Mutating an antibody Fv against Streptomyces DsbA

An arginine sits in a loop between helices, a positive charge beside a run of aspartates and glutamates. It marks the site studied here on the Streptomyces disulfide bond formation protein DsbA. Nothing here is measured: all structures and effects on binding are computed predictions.

Target sequence, possibly a single domain of the protein: MSDTDPLPTVRPVLDVWCELQCPDCHQALDDLRALRARYGDRLEIRLRHFPLEKHKHAYAAAQAAEEAAEQGQAWPYVEAVLARTGELAERGEKLLVEVAGELGLDAEEVDTALIDGRHMLIVDADQAEGKAMGVTGTPTYVIDGVRLDGGKSQEGLRERVEEIADRLLAG

Starting Fv: VH: QVQLVQSGAEVKKPGASVKVSCKASGYKFTRHLIHWVRQAPGQRPEWMGWIYPKNGVTKYSQKFQDRVNLTRDTSASTVFMELINLRFEDTAIYYCIRMGRDNPWGQGTLVTVSS VL: EIVLTQSPLSLPVTLGQPASISCRSSQDLDTGGSPNFLNWFQQRPGQSPRRLIYKVSERSSGVPDRFSGSGSGTDFTLRISRVEAEDIGVYYCMQSAQPPRTFGQGTRLEIK

Structure prediction before any mutation:
Amino acid sequence: MSDTDPLPTVRPVLDVWCELQCPDCHQALDDLRALRARYGDRLEIRLRHFPLEKHKHAYAAAQAAEEAAEQGQAWPYVEAVLARTGELAERGEKLLVEVAGELGLDAEEVDTALIDGRHMLIVDADQAEGKAMGVTGTPTYVIDGVRLDGGKSQEGLRERVEEIADRLLAG
Amino acid sequence: QVQLVQSGAEVKKPGASVKVSCKASGYKFTRHLIHWVRQAPGQRPEWMGWIYPKNGVTKYSQKFQDRVNLTRDTSASTVFMELINLRFEDTAIYYCIRMGRDNPWGQGTLVTVSS
Amino acid sequence: EIVLTQSPLSLPVTLGQPASISCRSSQDLDTGGSPNFLNWFQQRPGQSPRRLIYKVSERSSGVPDRFSGSGSGTDFTLRISRVEAEDIGVYYCMQSAQPPRTFGQGTRLEIK
């Protein structure tokens, strides 16, 4: 059975609903790194945008993250911005462009992407889908249609994701 | 120096189609979206859609979705706007626009629909 | 679709005097808590529109500082501190918060 799979293999997907001004999403990075280390390419981890209205710059940060993804550095950008949520709250788009430059991205293109609307529909579609799935806060994990949130503690969430991922990979 | 140079004026009959070109120069063509806007005589401008020249992805106003097609030729740094099934109310000046921190406009292309 | 309503639609002014133009949105433009999506354009007679202001209050390159923008939520204002002869034309607000992008009906600025 095992060696007859087609070259493009369907694999389980973990959707992580988050936004970049959220300190709880910063806290979640350790669990995401652990999941990445355990499963490698056998588990796809996707960022799903869910800008919270209470966070002034979350929407712009989502647009910048999409542009960083276009430039091949999605997760380094997300992690760098999440490490600085207080600065994001104060400096907004200036910080978003500055982080792009620090990572060696085309910061001018990131700045343009904040204005010209290229990523707005992606961000809006993610937010709408999250609302339809019952997401009300960040971070929220969804795997195999199961929505997992743990409030601020996040205790046990990674283990629950691992249980579902292991079941799906076993067949 | 950023320039957007559009093709010349067109006169068309109802039911025909028109294809307007917009040649970009003075910047990295694939870095910026090109938007299309039209303005009928005496009317407010009306947004039609955009194209991202890097990958050809488009977004259209729902009003025009069934009749407009935006394409590009990256080797010629040129975007094209095609509008089909022309009606008298499509008479307007059509503009290509690069939107960002600066905002250059093409010079406009008058399309007149008359029988 | 977001409707923008400008007032006044006609604005006669005396040279050297201030002018203000109002733009009201049918929906709150403060997506994500920031009023980033309101723009102002000037169209001089016989010319294409020219953007004056983006992100509510940011002047485009080459726009004189006598032009300023302000507002939030549903209510936005363009101000000209001292009107000059070259300011004659039609002024449009435009929202870029939701597709389709939409323009106000225009305000015609004229010299008395």

Binder residues carry H: for the heavy chain or L: for the light chain, and target residues have no prefix. Numbering runs sequentially along each chain and follows no antibody scheme. Each trial is made from the best design so far, called the reference, and is compared with it.

1. H:p.Arg31Asn puts a short, neutral amide in CDR-H1. The arginine it replaces lies against Asp106 and Glu109, forms salt bridges with Asp106 and Glu108, and hydrogen-bonds through its backbone to Arg118. The mutation is predicted to weaken binding greatly, and the starting design remains the reference. Asparagine keeps the backbone bond and the contact with Glu109, but the salt bridges are gone, and a new contact between L:Lys55 and Ile115 does not compensate. This acidic patch probably favors a long, positively charged partner.

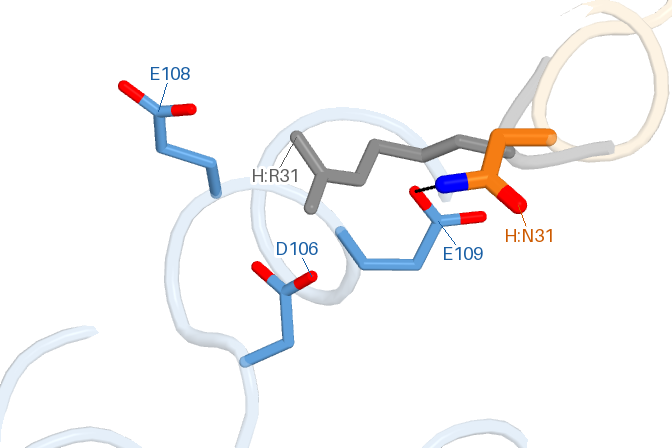
H:p.Arg31Asn beside Asp106, Glu108 and Glu109, with the old side chain in gray, the new one in orange and target residues in blue. Each close-up shows one of several predicted models, with close polar atoms joined by dashes; the description keeps to bonds found in a majority of the models.

2. L:p.Thr31Phe places an aromatic ring in CDR-L1, where threonine only grazes Tyr59. Predicted binding is essentially unchanged, so the mutation is not kept. The ring rests against Glu53, and elsewhere H:Lys54 gains a salt bridge with Glu70. A nonpolar ring has little to offer a carboxylate, which may be why the added contact brings no clear benefit.

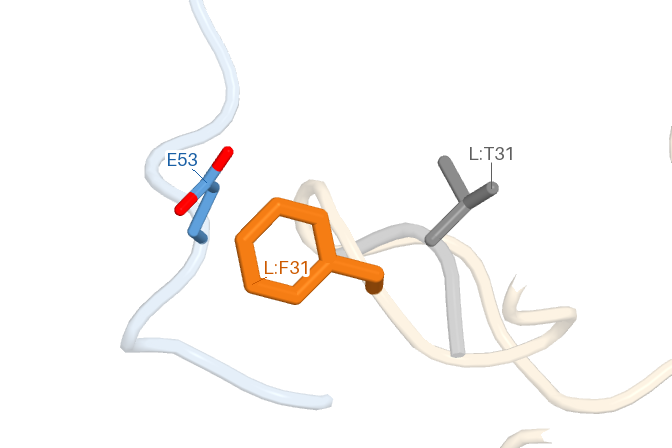
L:p.Thr31Phe near Glu53, with the old binder superimposed on the new pose.

3. H:p.Leu33Trp enlarges a CDR-H1 side chain that nestles against Asp116 and Arg118. This is predicted to weaken binding severely, and the leucine stays. The variant cannot be placed on the target with confidence, so there are no new contacts to interpret. One plausible cause is that the indole is too bulky for the space beside the Arg118 loop.

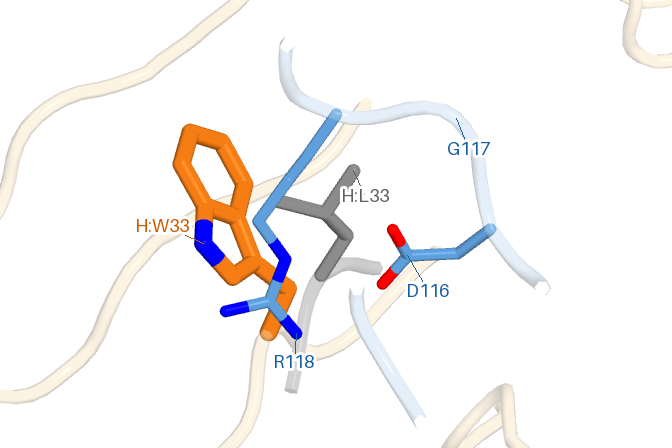
H:p.Leu33Trp with target residues Asp116, Gly117 and Arg118.

4. L:p.Lys55Pro and L:p.Ala97Leu are made together. The lysine, in CDR-L2, forms a salt bridge with Glu93, while the alanine, in CDR-L3, scarcely reaches Met120. The pair is predicted to weaken binding by a wide margin and is dropped. Proline makes no lasting contact with the target, and leucine engages Met120 no better than alanine does. The lost salt bridge is a likely cause, and proline may also distort its loop, but the effects of the mutations cannot be separated.

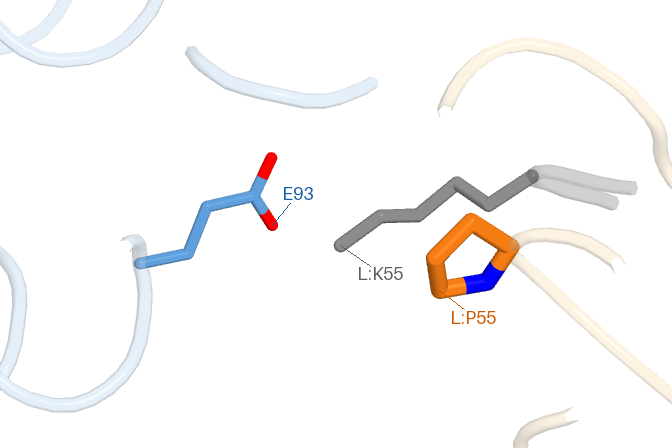
L:p.Lys55Pro with target residue Glu93.

5. H:p.Leu33Glu and L:p.Ser96Glu add a carboxylate to each chain. The leucine sits against Asp116 and Arg118, and the CDR-L3 serine brushes Met120. Binding is predicted to weaken sharply, and neither mutation is carried forward. No reliable bound arrangement emerges. A glutamate at H:33 could in principle pair with Arg118, but it would also lie near Asp116 on an already acidic surface. Repulsion is a reasonable guess, though either mutation could be responsible.

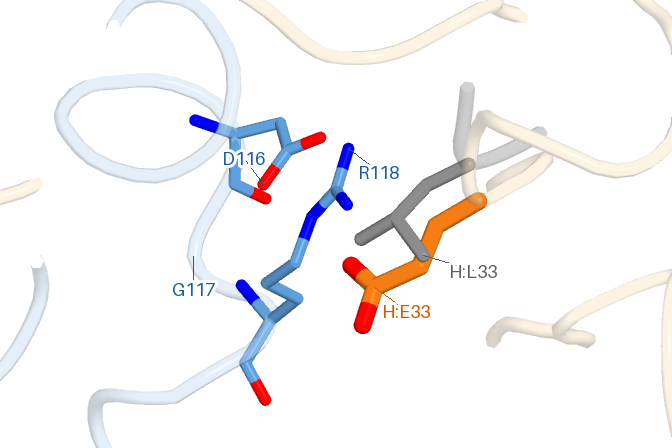
H:p.Leu33Glu near Asp116, Gly117 and Arg118, with the variant superimposed on the earlier design's pose.

6. H:p.Lys59Arg in CDR-H2 accompanies L:p.Phe37Met in CDR-L1. The lysine touches Leu121, and the phenylalanine lies against Tyr59 and Met120. The combination leaves predicted binding about where it was, and the reference stands. Arginine keeps the Leu121 contact, whereas methionine gives up the ring's partners and only skims Glu93 and Leu114. Elsewhere, H:Lys54 pairs with Glu70 and L:Arg101 gains a hydrogen bond to the Ile115 backbone. The gains and losses may simply cancel.

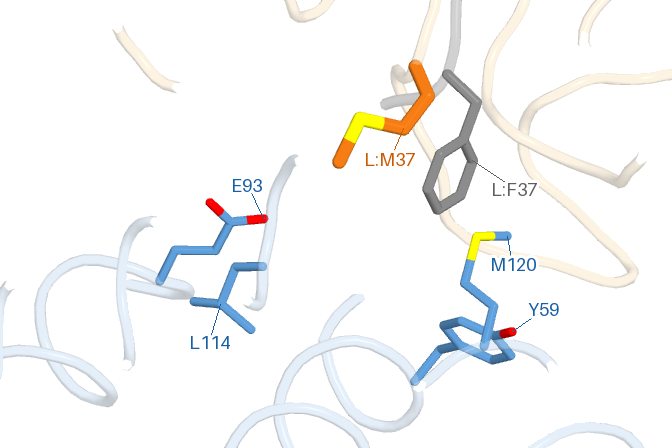
L:p.Phe37Met among Tyr59, Glu93, Leu114 and Met120.

7. L:p.Gly32Lys adds a long, basic side chain to CDR-L1, where glycine makes only faint contact with Glu53 and Tyr59. The mutation is predicted to strengthen binding, and this variant becomes the reference. The lysine runs along Tyr59 and Met120 and ends in a salt bridge with Asp124. On the heavy chain, H:Lys54 gains a salt bridge with Glu70 while H:Arg31 loses its bridge to Glu108. Lysine seems to suit this spot because its methylene groups cover nonpolar surface while its amine reaches an acid.

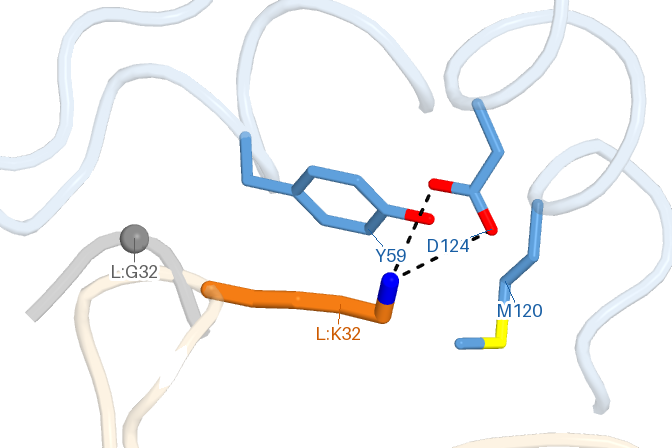
L:p.Gly32Lys with Tyr59, Met120 and Asp124.

8. L:p.Lys32Leu exchanges that lysine, with its contacts to Tyr59, Met120 and Asp124, for a branched hydrocarbon. The prediction is that binding weakens, so the lysine is retained. Leucine makes only glancing contact with Tyr59 and Gln127, and L:Phe37 comes away from Met120. Hydrophobic bulk alone appears insufficient here, which suggests that lysine's charge, its reach or both matter.

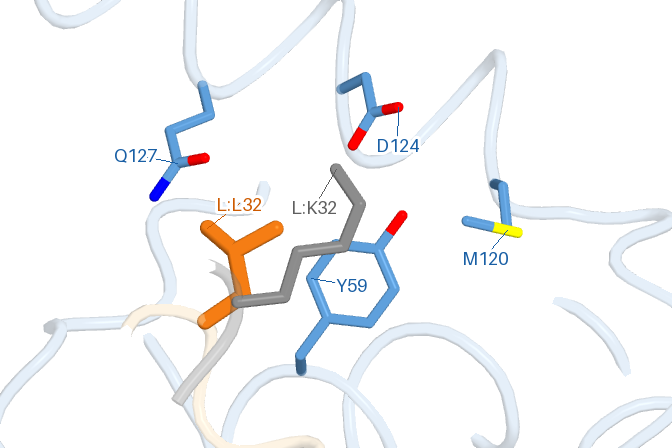
L:p.Lys32Leu with Tyr59, Met120, Asp124 and Gln127.

9. L:p.Phe37Leu replaces the ring that leans on Tyr59 and Met120 with a smaller aliphatic group. It is predicted to weaken binding and is set aside. Leucine just reaches Leu114, and the heavy-chain contacts shift as well. H:Arg31 trades its Asp106 salt bridge for one with Glu67 and comes close to the like charge of Arg118. H:His32 leaves Thr112, and H:Leu33 moves from Asp116 to Gly117. The ring may help seat the whole Fv in this reference, although trial 6 shows that it can be replaced without a net cost in another setting.

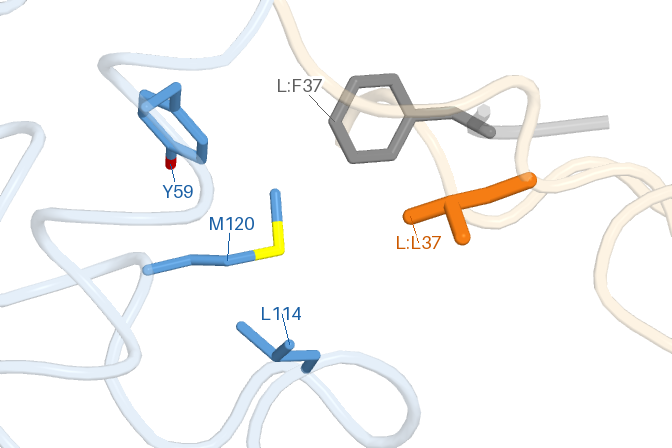
L:p.Phe37Leu with Tyr59, Leu114 and Met120.

10. H:p.Arg31Lys is combined with the reversion L:p.Lys32Gly. In the reference, the arginine forms salt bridges with Asp106 and Glu109 and a backbone hydrogen bond to Arg118, while the lysine spans Tyr59, Met120 and Asp124. Together the mutations are predicted to weaken binding substantially, and the reference holds. H:Lys31 keeps the Asp106 bridge and the backbone bond, and touches Glu109 without pairing with it. L:Gly32 hardly meets Tyr59, and L:Phe37 loses its contact with that tyrosine. Trials 7 and 8 suggest that removing the light-chain lysine accounts for part of the loss, but the share due to the heavy-chain mutation is unknown.

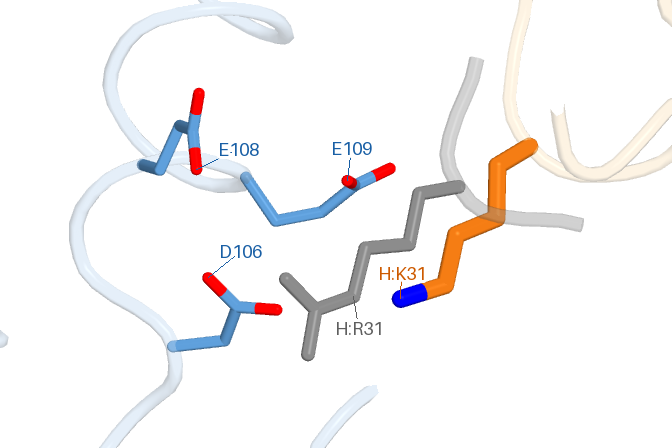
H:p.Arg31Lys beside Asp106, Glu108 and Glu109.

11. H:p.Met99Glu brings an acid into CDR-H3, where methionine lightly touches Thr112 and Asp116. Binding is predicted to strengthen, and the glutamate joins L:Lys32 in the reference. It settles against Ile115 and Asp116. H:Arg31 regains its Glu108 salt bridge and the L:Ser34 backbone hydrogen-bonds to His57, while H:His35 loses its bond to the Asp116 backbone and L:Phe37 leaves Tyr59. The local contacts do not explain the result, since neighboring acids would ordinarily repel. The benefit may come from small adjustments across the interface.

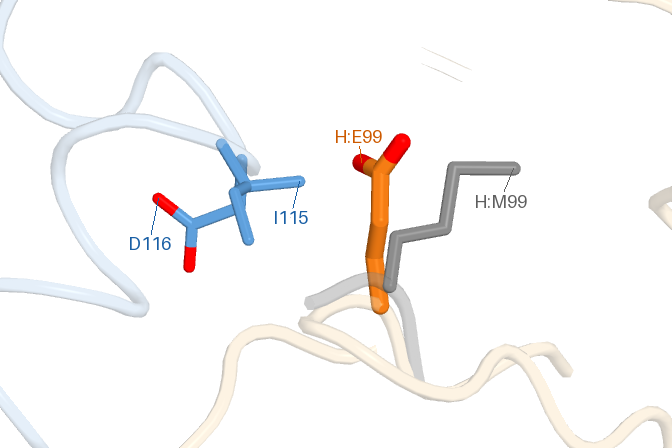
H:p.Met99Glu with Ile115 and Asp116.

12. L:p.Ser34Trp sets a large indole in CDR-L1. The serine rests on Lys56 and uses its backbone to hydrogen-bond with the Lys56 backbone and with His57. No appreciable change in binding is predicted, and the serine stays. Tryptophan reproduces the same contacts. Because the hydrogen bonds come from the main chain, the identity of this side chain probably matters little.

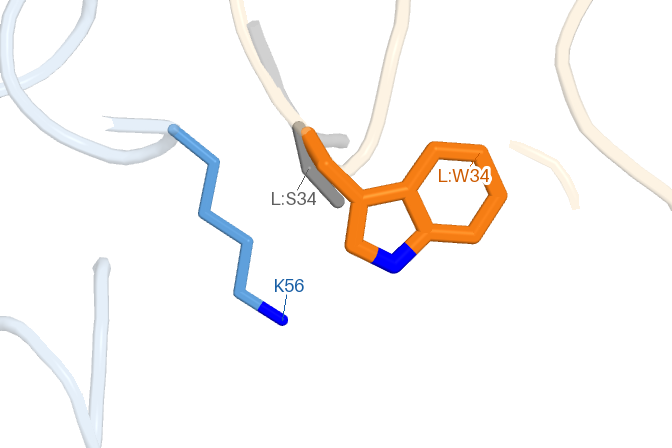
L:p.Ser34Trp next to Lys56.

13. H:p.Arg31Lys is now paired with H:p.Tyr52Asn in CDR-H2. The arginine bridges to Asp106 and Glu108, touches Glu109 and bonds through its backbone to Arg118. The tyrosine hydrogen-bonds to Glu109 and Arg118 and lies against the latter. The pair is predicted to strengthen binding, and both mutations enter the reference. H:Lys31 keeps the arginine's contacts except those with Glu108, while H:Asn52 has no persistent target contact. Nearby, H:Lys54 gains a salt bridge with Glu109, though it also approaches the positive charge of Arg118. Removing the ring may give that lysine access to Glu109, but neither mutation is tested alone, so the credit belongs to the pair.

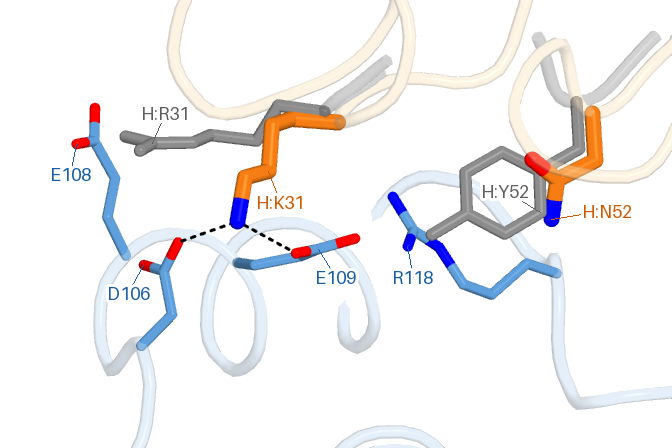
H:p.Arg31Lys and H:p.Tyr52Asn with Asp106, Glu108, Glu109 and Arg118.

14. H:p.Arg101His in CDR-H3 comes with L:p.Phe37Ile. The arginine forms a salt bridge with Asp111, and the phenylalanine contacts Met120. Predicted binding holds roughly level, so neither mutation is adopted. Histidine hydrogen-bonds to Asp111 and fits against it and Ile115, while isoleucine finds no stable partner. L:Ser34 gains contact with Tyr59, and L:Pro35 with Ala60 and Leu114. In exchange, H:Lys31 leaves Glu109 and L:Ser34 loses its backbone bond with Lys56. The new packing plausibly offsets what is lost.

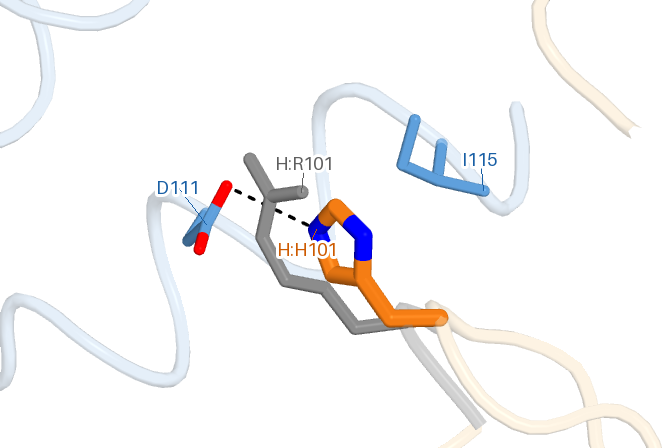
H:p.Arg101His with Asp111 and Ile115.

The best design overall is the reference from trial 13, which carries L:p.Gly32Lys, H:p.Met99Glu, H:p.Arg31Lys and H:p.Tyr52Asn. Together these mutations are predicted to strengthen binding greatly over the start, and the interface is modelled with confidence.

Final Fv: VH: QVQLVQSGAEVKKPGASVKVSCKASGYKFTKHLIHWVRQAPGQRPEWMGWINPKNGVTKYSQKFQDRVNLTRDTSASTVFMELINLRFEDTAIYYCIREGRDNPWGQGTLVTVSS VL: EIVLTQSPLSLPVTLGQPASISCRSSQDLDTKGSPNFLNWFQQRPGQSPRRLIYKVSERSSGVPDRFSGSGSGTDFTLRISRVEAEDIGVYYCMQSAQPPRTFGQGTRLEIK

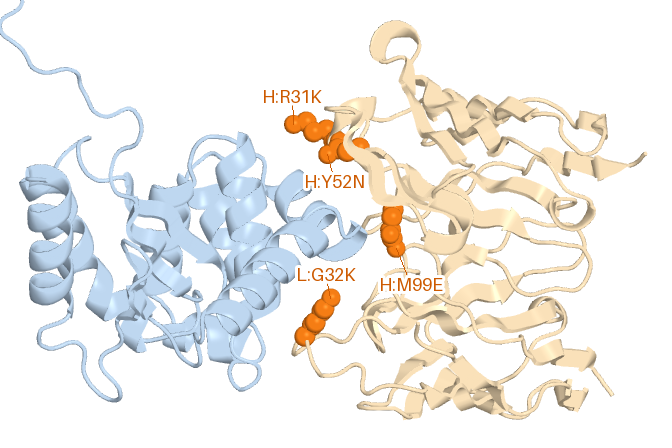
The whole final complex, with the target in pale blue, the binder in pale orange and the side chains that differ from the start as orange spheres.

Against this target, the predictions favor long, basic side chains that reach the site's acids: H:Lys31 to Asp106, H:Lys54 to Glu109, H:Arg101 to Asp111, L:Lys55 to Glu93 and L:Lys32 to Asp124. The evidence is most direct at L:32, where lysine outperforms glycine and leucine. Histidine is tolerated at H:101 in the combination tried. Around Asp116 and Arg118, the favored arrangement has a moderately sized nonpolar residue, H:Leu33, supported by H:Trp50 and H:His35. It also includes H:Glu99, an exception to the charge pattern, and the small H:Asn52 together with H:Lys31. On the light chain, L:Phe37 covers Met120, and L:34 holds Lys56 and His57 through its backbone with either a small or a large side chain.

The predictions argue against removing the positive charge at H:31 or L:32, placing tryptophan at H:33, or changing L:Phe37 to leucine alone. On the less direct evidence of paired mutations, they also disfavor glutamates at H:33 and L:96, and proline at L:55 combined with leucine at L:97.